# A nanobody against an EF1B exchange domain

The target is the translation elongation factor EF1B beta/delta subunit guanine nucleotide exchange domain-containing protein from Oppiidae.

Target sequence: MVVSVQQVDEEAEKAKAERVQAYHEKKSKKAAVIAKSNVILDVKPWDDETDMKAMEAKVRTIAMDGLVWGVSKLVPLAYGIFKLQIVCVVEDEKVSIDDLTEQIEAFEDFVQSVDIAAFQKI

Starting nanobody, numbered sequentially along the chain: QVQLVETGGGLVQPGGSLKLSCAASGSIDDNYMVGWYRQAPGKQRELVATMWGEYYLGSEDSVKGRFTISRDNAKNTVYLQMNSLKPEDTAVYYCNAQDTLRKGVEYWGQGTQVTVSS

Co-folded model of the target and the binder:
């Protein structure tokens, strides 16, 4: 019997190296997943005379790379005043929520304030 | 305040089905964003399916067409119907609820194990 221990060790090291390389290739493909989040924003008007449909239409005019607007609803606050709750899906590396909030608040005739009502990383 | 309890996990063969339930100890209404997450050993917790009120907001790509999130507000319960189960669906499944009317109010369940194996 003449199979050397060194020859067996070399075959095991080659098999290990092949498994490590396959692992790294699999991991690098998985790292291409784009990070996104669901965000629900609270957009509050100044008073009960604000046209909430017009306010929502202005909000939806904001376009940013990596931003997609979703469903919305009106939520009662008090005495005929509603807030807008609106969903957006954002790419985490492209969209700054602070920047988006500032753009919404720039509609000063409609918007008193914007807050994050819910946040959900996808 | 609110406790979430998941049930319905277990061992199932590939191609099988399970329905998970998430019972809430208090009222969860249409103002909640609810979701199912899962975590396999050695992996990060990932969102599986989510809805806000009656609006479906999305599912993880590998479960689309196979898993369906639903809710019954009268029973304070959220469901996950899982069909055509695969070994890669093996994980602990967690229920989550965020109150969109009270900032920072979020609840997690303890999880239920789902194992897909022959």

All structures and binding effects here are model predictions, and experiments might show something different.

## The CDR loops across the target's strands

What do D30->N, Y55->F, L101->T and K103->L do together? The binder's D30 makes a backbone hydrogen bond to target K73, Y55 rests on V71, L101 grazes V75, K83 and Q85, and K103 grazes I116.

Prediction: The mutant scores below the starting design, which remains the parent. N30 and F55 keep the old contacts and L103 settles against I116, while T101 loses touch. No single change can be blamed.

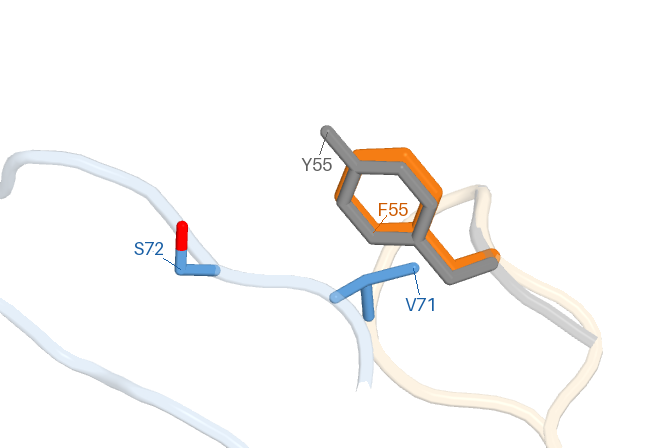
Y55->F near target V71 and S72, the old binder overlaid on the new pose, with the old side chain gray, the new orange and target residues blue. These views use one predicted model apiece and draw its polar contacts as dashes; only those that persist from model to model count as bonds in the text.

What about M33->R, where the CDR1 methionine lies against target I40 and Q120?

Prediction: Binding is computed to be far weaker, and no reliable pose emerges. A charged side chain probably fits poorly beside the nonpolar I40.

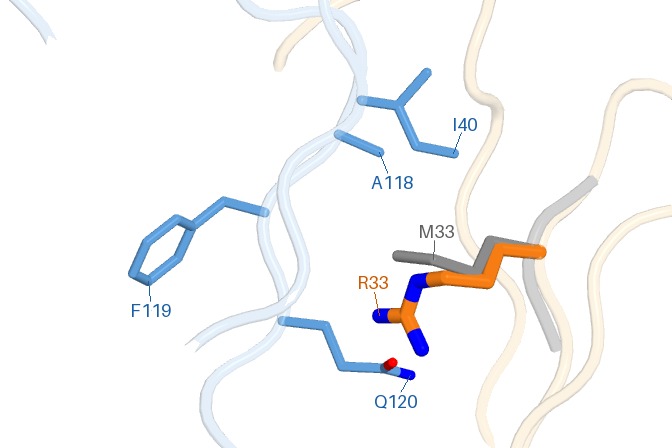
M33->R overlaid on the parent's pose, near target I40, F119 and Q120.

How do T100->V and L101->D fare in CDR3? T100 hydrogen-bonds to target Q85 through both backbone and side chain, while L101 only brushes V75, K83 and Q85.

Prediction: The pair is computed to be strongly unfavorable. V100 meets I40, D101 skims Q85, and binder G104 gains a backbone bond with target A117. The lost bonds to Q85 may outweigh these contacts.

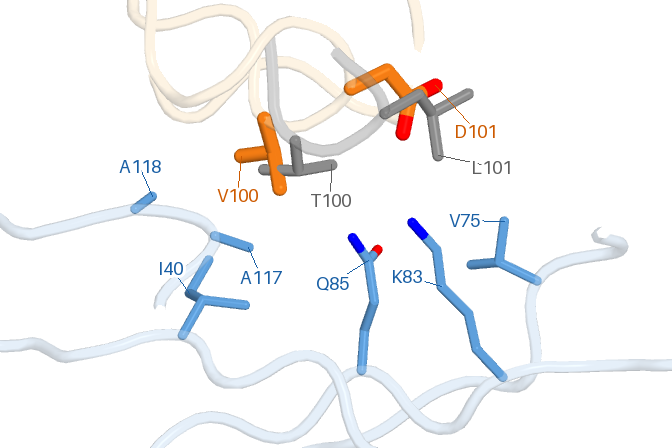
T100->V and L101->D near target I40, K83 and Q85.

What follows from D30->Y, given that this CDR1 residue bonds to target K73 through its backbone?

Prediction: The mutant is predicted to bind more weakly. Y30 keeps the bond, so the contacts do not explain the drop.

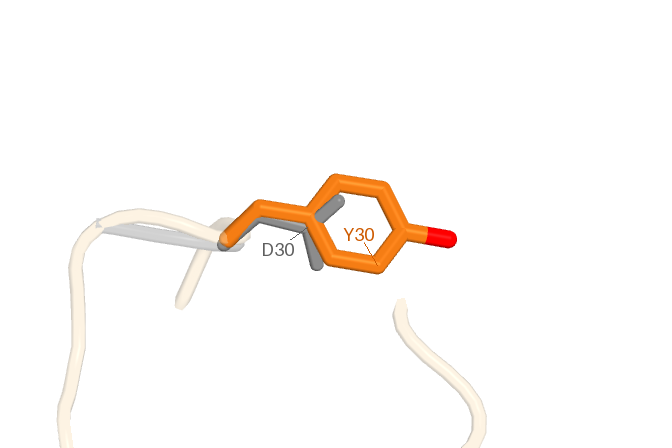
D30->Y, with no target residue close enough to draw.

What happens with W52->S and K103->Y? The CDR2 tryptophan covers target I40, V71, K73, Q85 and V87, whereas K103 hardly reaches I116.

Prediction: This mutant scores far below the parent and cannot be placed with confidence. Losing the broad ring is the likelier cause, though the changes come together.

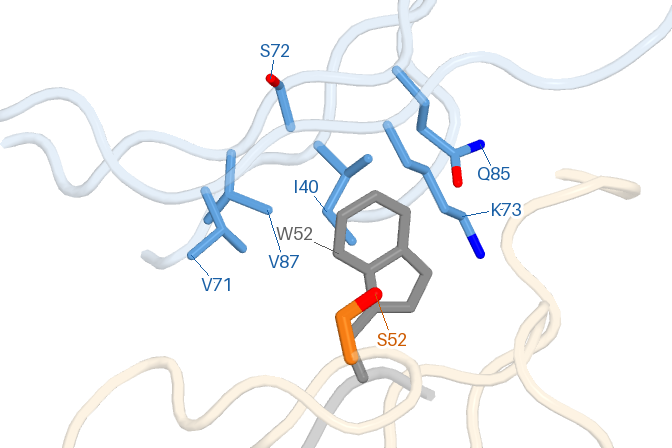
W52->S near target I40, V71, K73, Q85 and V87.

And W52->V alone, which puts a small nonpolar side chain over that same target patch?

Prediction: Binding is again computed to be far weaker, with no dependable pose. Nonpolar character alone seems insufficient, since valine cannot span the strands as tryptophan does.

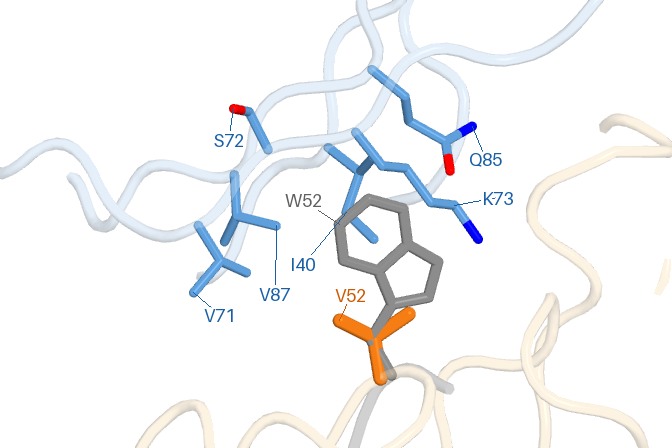
W52->V near target I40, V71, K73, Q85 and V87.

## The flanks near target A117, V71 and I122

What does K103->P do in CDR3, where the lysine makes only glancing contact with target I116?

Prediction: The change is computed to be favorable, and the mutant becomes the parent. P103 nestles against A117. Its compact ring may suit this small nonpolar residue while also stiffening the loop.

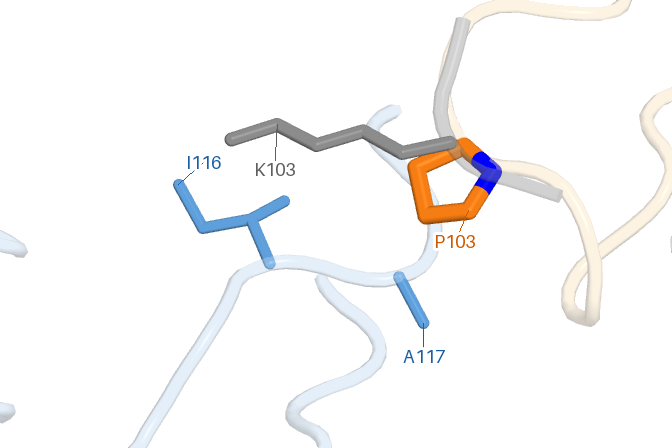
K103->P near target I116 and A117.

How do Y55->R and P103->A compare, replacing the rings that lie on target V71 and A117?

Prediction: The mutant scores below the parent. R55 stays on V71 and bonds to the S72 backbone, but A103 only skims I116 and A117. Binder L57 also loses a contact it has with target V87 in the parent. The new bond apparently cannot offset looser packing.

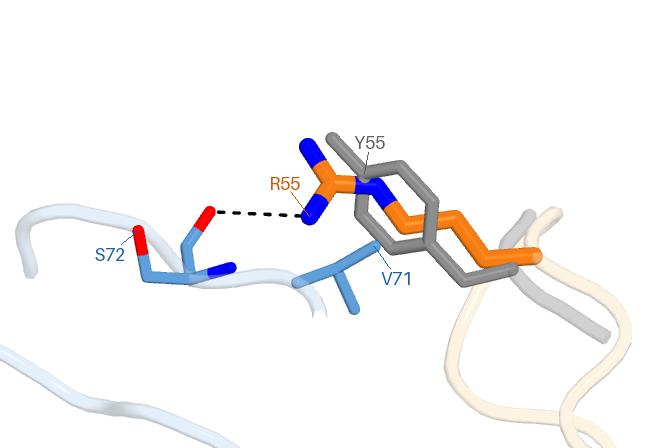
Y55->R near target V71 and S72.

What comes of M33->L with G58->Y? M33 touches target I40 and Q120, and G58 in CDR2 has no lasting contact.

Prediction: The mutant is predicted to bind more tightly, and both changes carry forward. L33 keeps methionine's partners and Y58 reaches I122, although framework L47 leaves Q120. Added nonpolar contact is a plausible reason, but neither change is tested alone.

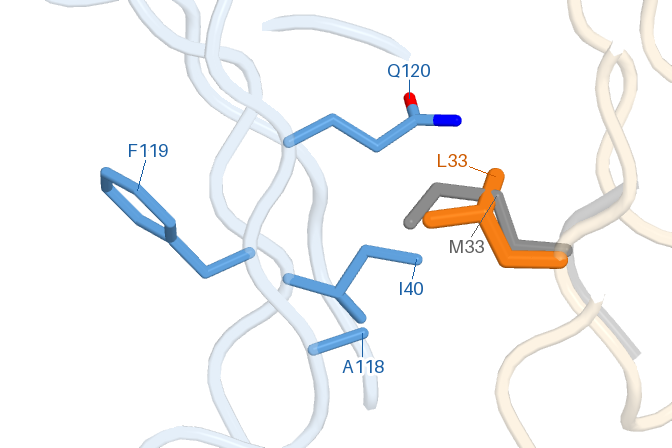
M33->L near target I40, F119 and Q120.

Does V105->A matter, at a CDR3 position with no stable target contact?

Prediction: The mutant scores about level with the parent, which stays. A105 also makes no contact, and P103 slips off target A117 at little apparent cost.

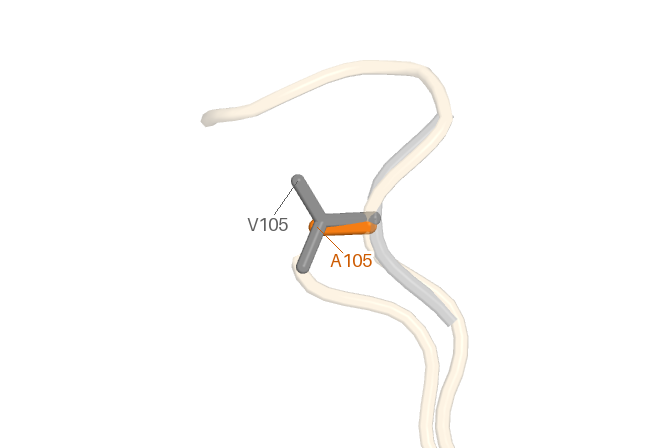
V105->A, the old binder overlaid on the new pose, with no target residue close enough to draw.

## CDR2 and CDR3 along the strands

What is the effect of T50->N, Y55->K, L57->F and P103->M? T50 touches and hydrogen-bonds to target Q120, while the others rest on V71, V87 and A117, respectively.

Prediction: The set is computed to be strongly unfavorable, leaving no trustworthy pose. Disturbing so many contacts at once may undo the fit, and their separate effects are unknown.

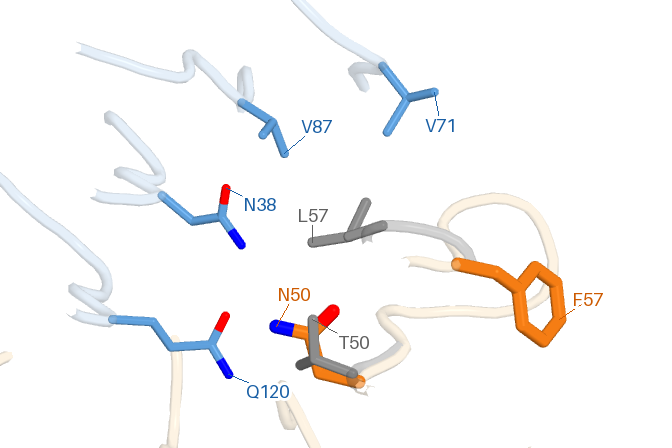
T50->N and L57->F overlaid on the parent's pose, near target N38, V71, V87 and Q120.

How do Q98->F and T100->L fare? In CDR3, Q98 bonds to the backbone of target F119, and T100 bonds to Q85.

Prediction: The mutant is predicted to bind far more weakly. F98 lies against A118 and Q120. L100 meets I40 and A117 and keeps its backbone bond to Q85. Neither new side chain can hydrogen-bond, and the extra packing apparently does not compensate.

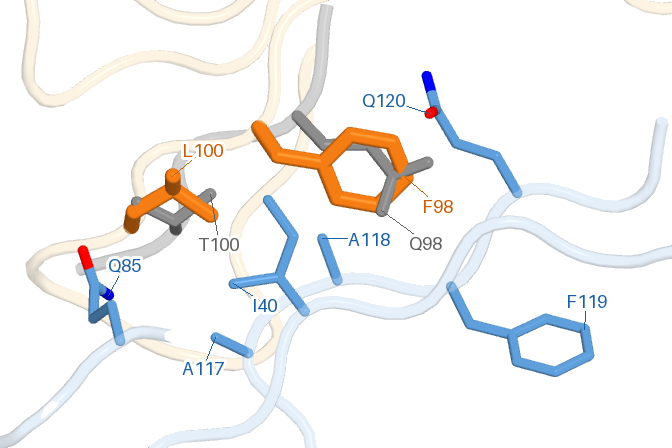
Q98->F and T100->L near target I40, Q85, F119 and Q120.

What about D99->G and L101->Q? D99 brushes target A117, and L101 brushes V75, K83 and Q85.

Prediction: Together they score below the parent. Q101 gains a hydrogen bond to K83, and G99 still grazes A117. Glycine may loosen the loop, but the contacts offer no clear explanation.

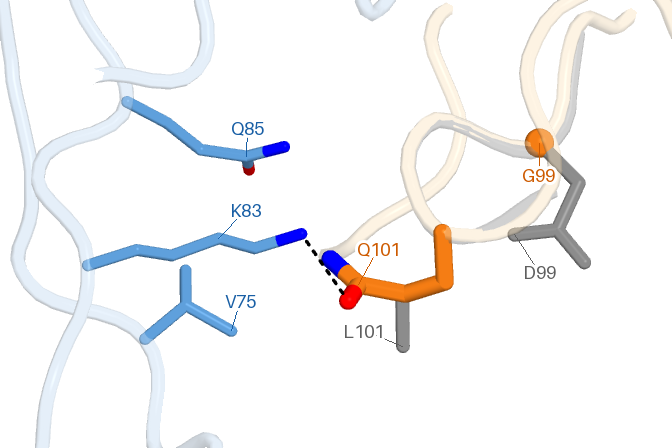
D99->G and L101->Q near target V75, K83 and Q85.

What do D29->N, Y56->P, L57->I and P103->F produce? D29 and Y56 have no steady partners, L57 sits on target V87, and P103 on A117.

Prediction: The combination is computed to be unfavorable. N29 and P56 remain uninvolved, and I57 only skims N38, V71 and V87. F103 spreads over I116, A117 and A118, while binder L47 and W52 pick up target Q120 and S72. A proline-distorted CDR2 or a looser hold on V87 could outweigh those gains.

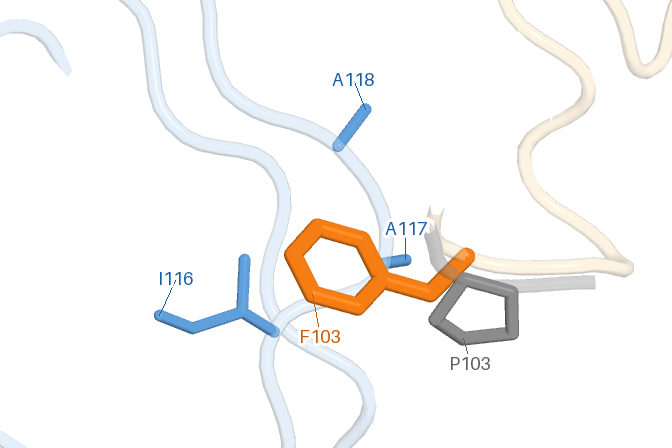
P103->F near target I116, A117 and A118.

## Around target K73 and Q85

What happens with N31->F, G53->T, Y56->T and Q98->M? N31 by now only grazes target K73, G53 and Y56 lack lasting contacts, and Q98 bonds to the F119 backbone.

Prediction: The mutant scores above the parent and replaces it. F31 lies across K73 and V75, T53 touches K73, T56 stays free, and M98 trades the hydrogen bond for contact with Q120. Binder E54 forms a salt bridge with K73 as D30's bond to it disappears, and binder L47 and W52 gain Q120 and S72. Enclosing the lysine's nonpolar stem while pairing its charge may explain the gain, though no change is isolated.

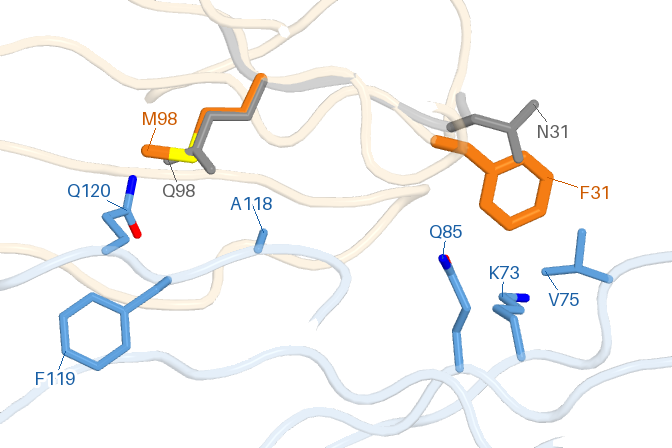
N31->F and Q98->M near target K73, V75, F119 and Q120.

How do F31->I, W52->Y, Y55->Q and T100->L compare? F31 covers target K73 and V75, W52 spans the patch around V71 and V87, Y55 touches V71, and T100 bonds to Q85.

Prediction: Binding is computed to be far weaker. I31 loses contact, and Y52 bonds to Q85 but gives up S72 and K73. Q55 stays on V71, and L100 touches I40 and Q85 without hydrogen bonds. Binder Y32 reaches K73, but T53 and E54 leave it, and M98 leaves Q120. The weakened hold on K73 and the loss of T100's bonds probably both contribute.

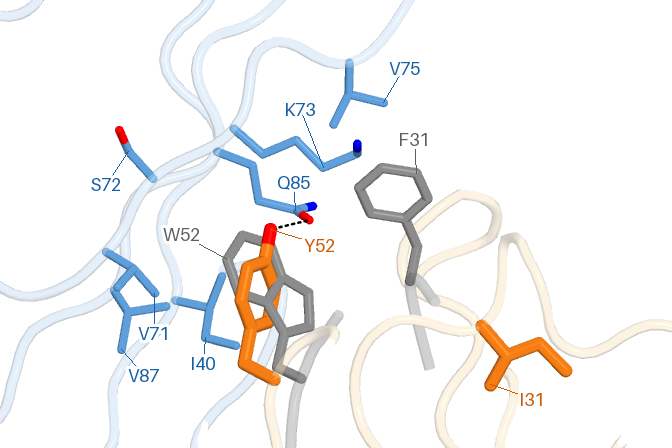
F31->I and W52->Y near target V71, K73, V75 and Q85.

What does Y55->E do by itself, where the tyrosine leans on target V71?

Prediction: The change is computed to be unfavorable. E55 still touches V71, but the neighboring E54 loses its salt bridge to target K73. A second acid may disturb that pairing, and it likely covers valine less well than a ring.

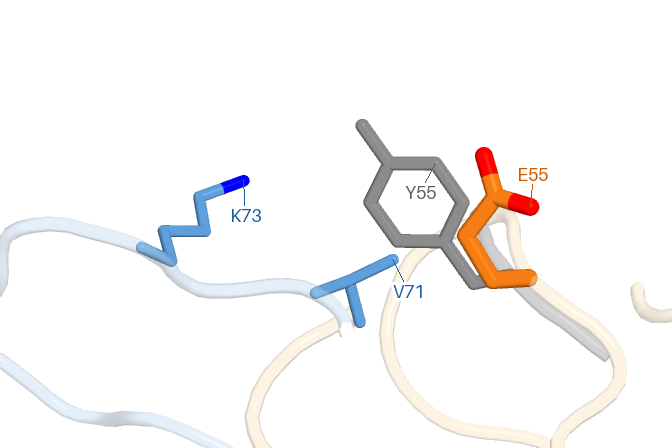
Y55->E near target V71 and K73.

What follows from F31->N, T53->G, Y58->G and E106->D? F31 touches target K73 and V75, T53 touches K73, Y58 meets I122, and E106 has no steady partner.

Prediction: The mutant is predicted to bind more weakly. N31 and the backbone of binder D30 bond to K73, G58 bonds through its backbone to target N38, and G53 and D106 make no lasting contact. The E54 salt bridge disappears. The new hydrogen bonds seem worth less than that bridge and the lost packing.

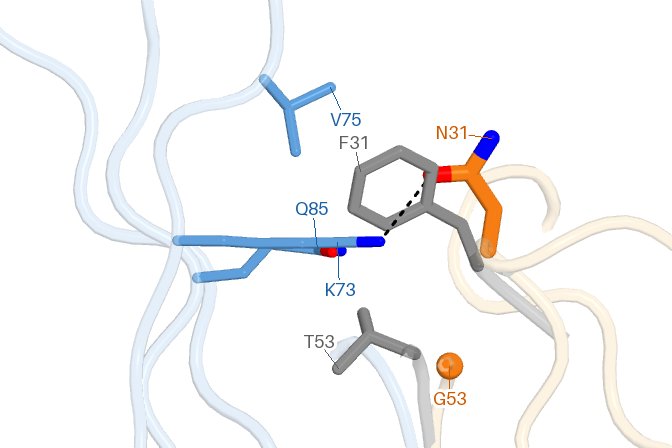
F31->N and T53->G near target K73, V75 and Q85.

What about T100->V alone, which swaps the hydroxyl bonded to target Q85 for a methyl group?

Prediction: It scores far below the parent. V100 touches I40 and A117, but both the side-chain and backbone bonds to Q85 vanish. Since valine and threonine are similar in shape, the hydroxyl is probably what matters.

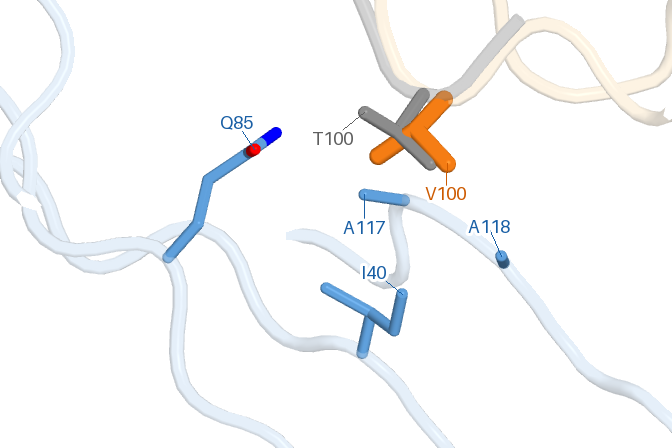
T100->V near target I40, Q85, A117 and A118.

## What this target wants from a binder

The best design carries N31->F, M33->L, G53->T, Y56->T, G58->Y, Q98->M and K103->P. It scores far above the start, and its interface is predicted with confidence.

Final sequence: QVQLVETGGGLVQPGGSLKLSCAASGSIDDFYLVGWYRQAPGKQRELVATMWTEYTLYSEDSVKGRFTISRDNAKNTVYLQMNSLKPEDTAVYYCNAMDTLRPGVEYWGQGTQVTVSS

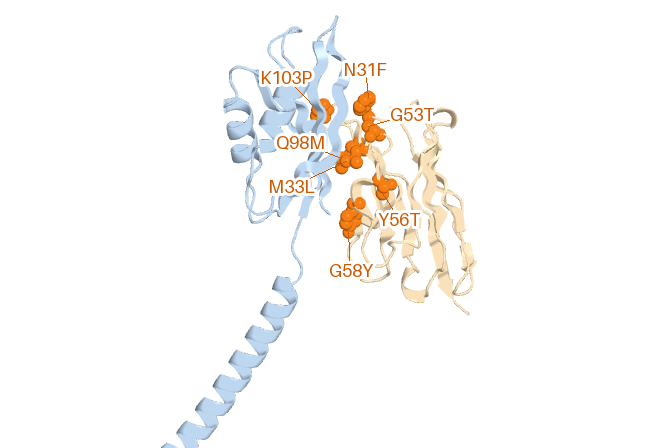
The final complex, with the target pale blue, the binder pale orange and side chains that differ from the start as orange spheres.

The predictions most clearly favor two binder residues: W52, a broad ring over target I40, V71, K73 and V87, and T100, whose hydroxyl and backbone bond to Q85. They also favor surrounding target K73 with an aromatic F31, a small T53 and an acidic E54, although that evidence comes from grouped changes.

Around this core, the preferred binder has Y55 on target V71, L57 on V87, Y58 and L47 on I122, and a compact P103 beside A117. Target Q120 takes a hydrogen bond from T50 and nonpolar contact from L33, L47 and M98.

The predictions argue against shrinking binder position 52, putting a nonpolar side chain at 100, or introducing arginine at 33, glutamate at 55 or tyrosine at 30. Extra contacts elsewhere are not expected to make up for losing W52 or the bonds from T100.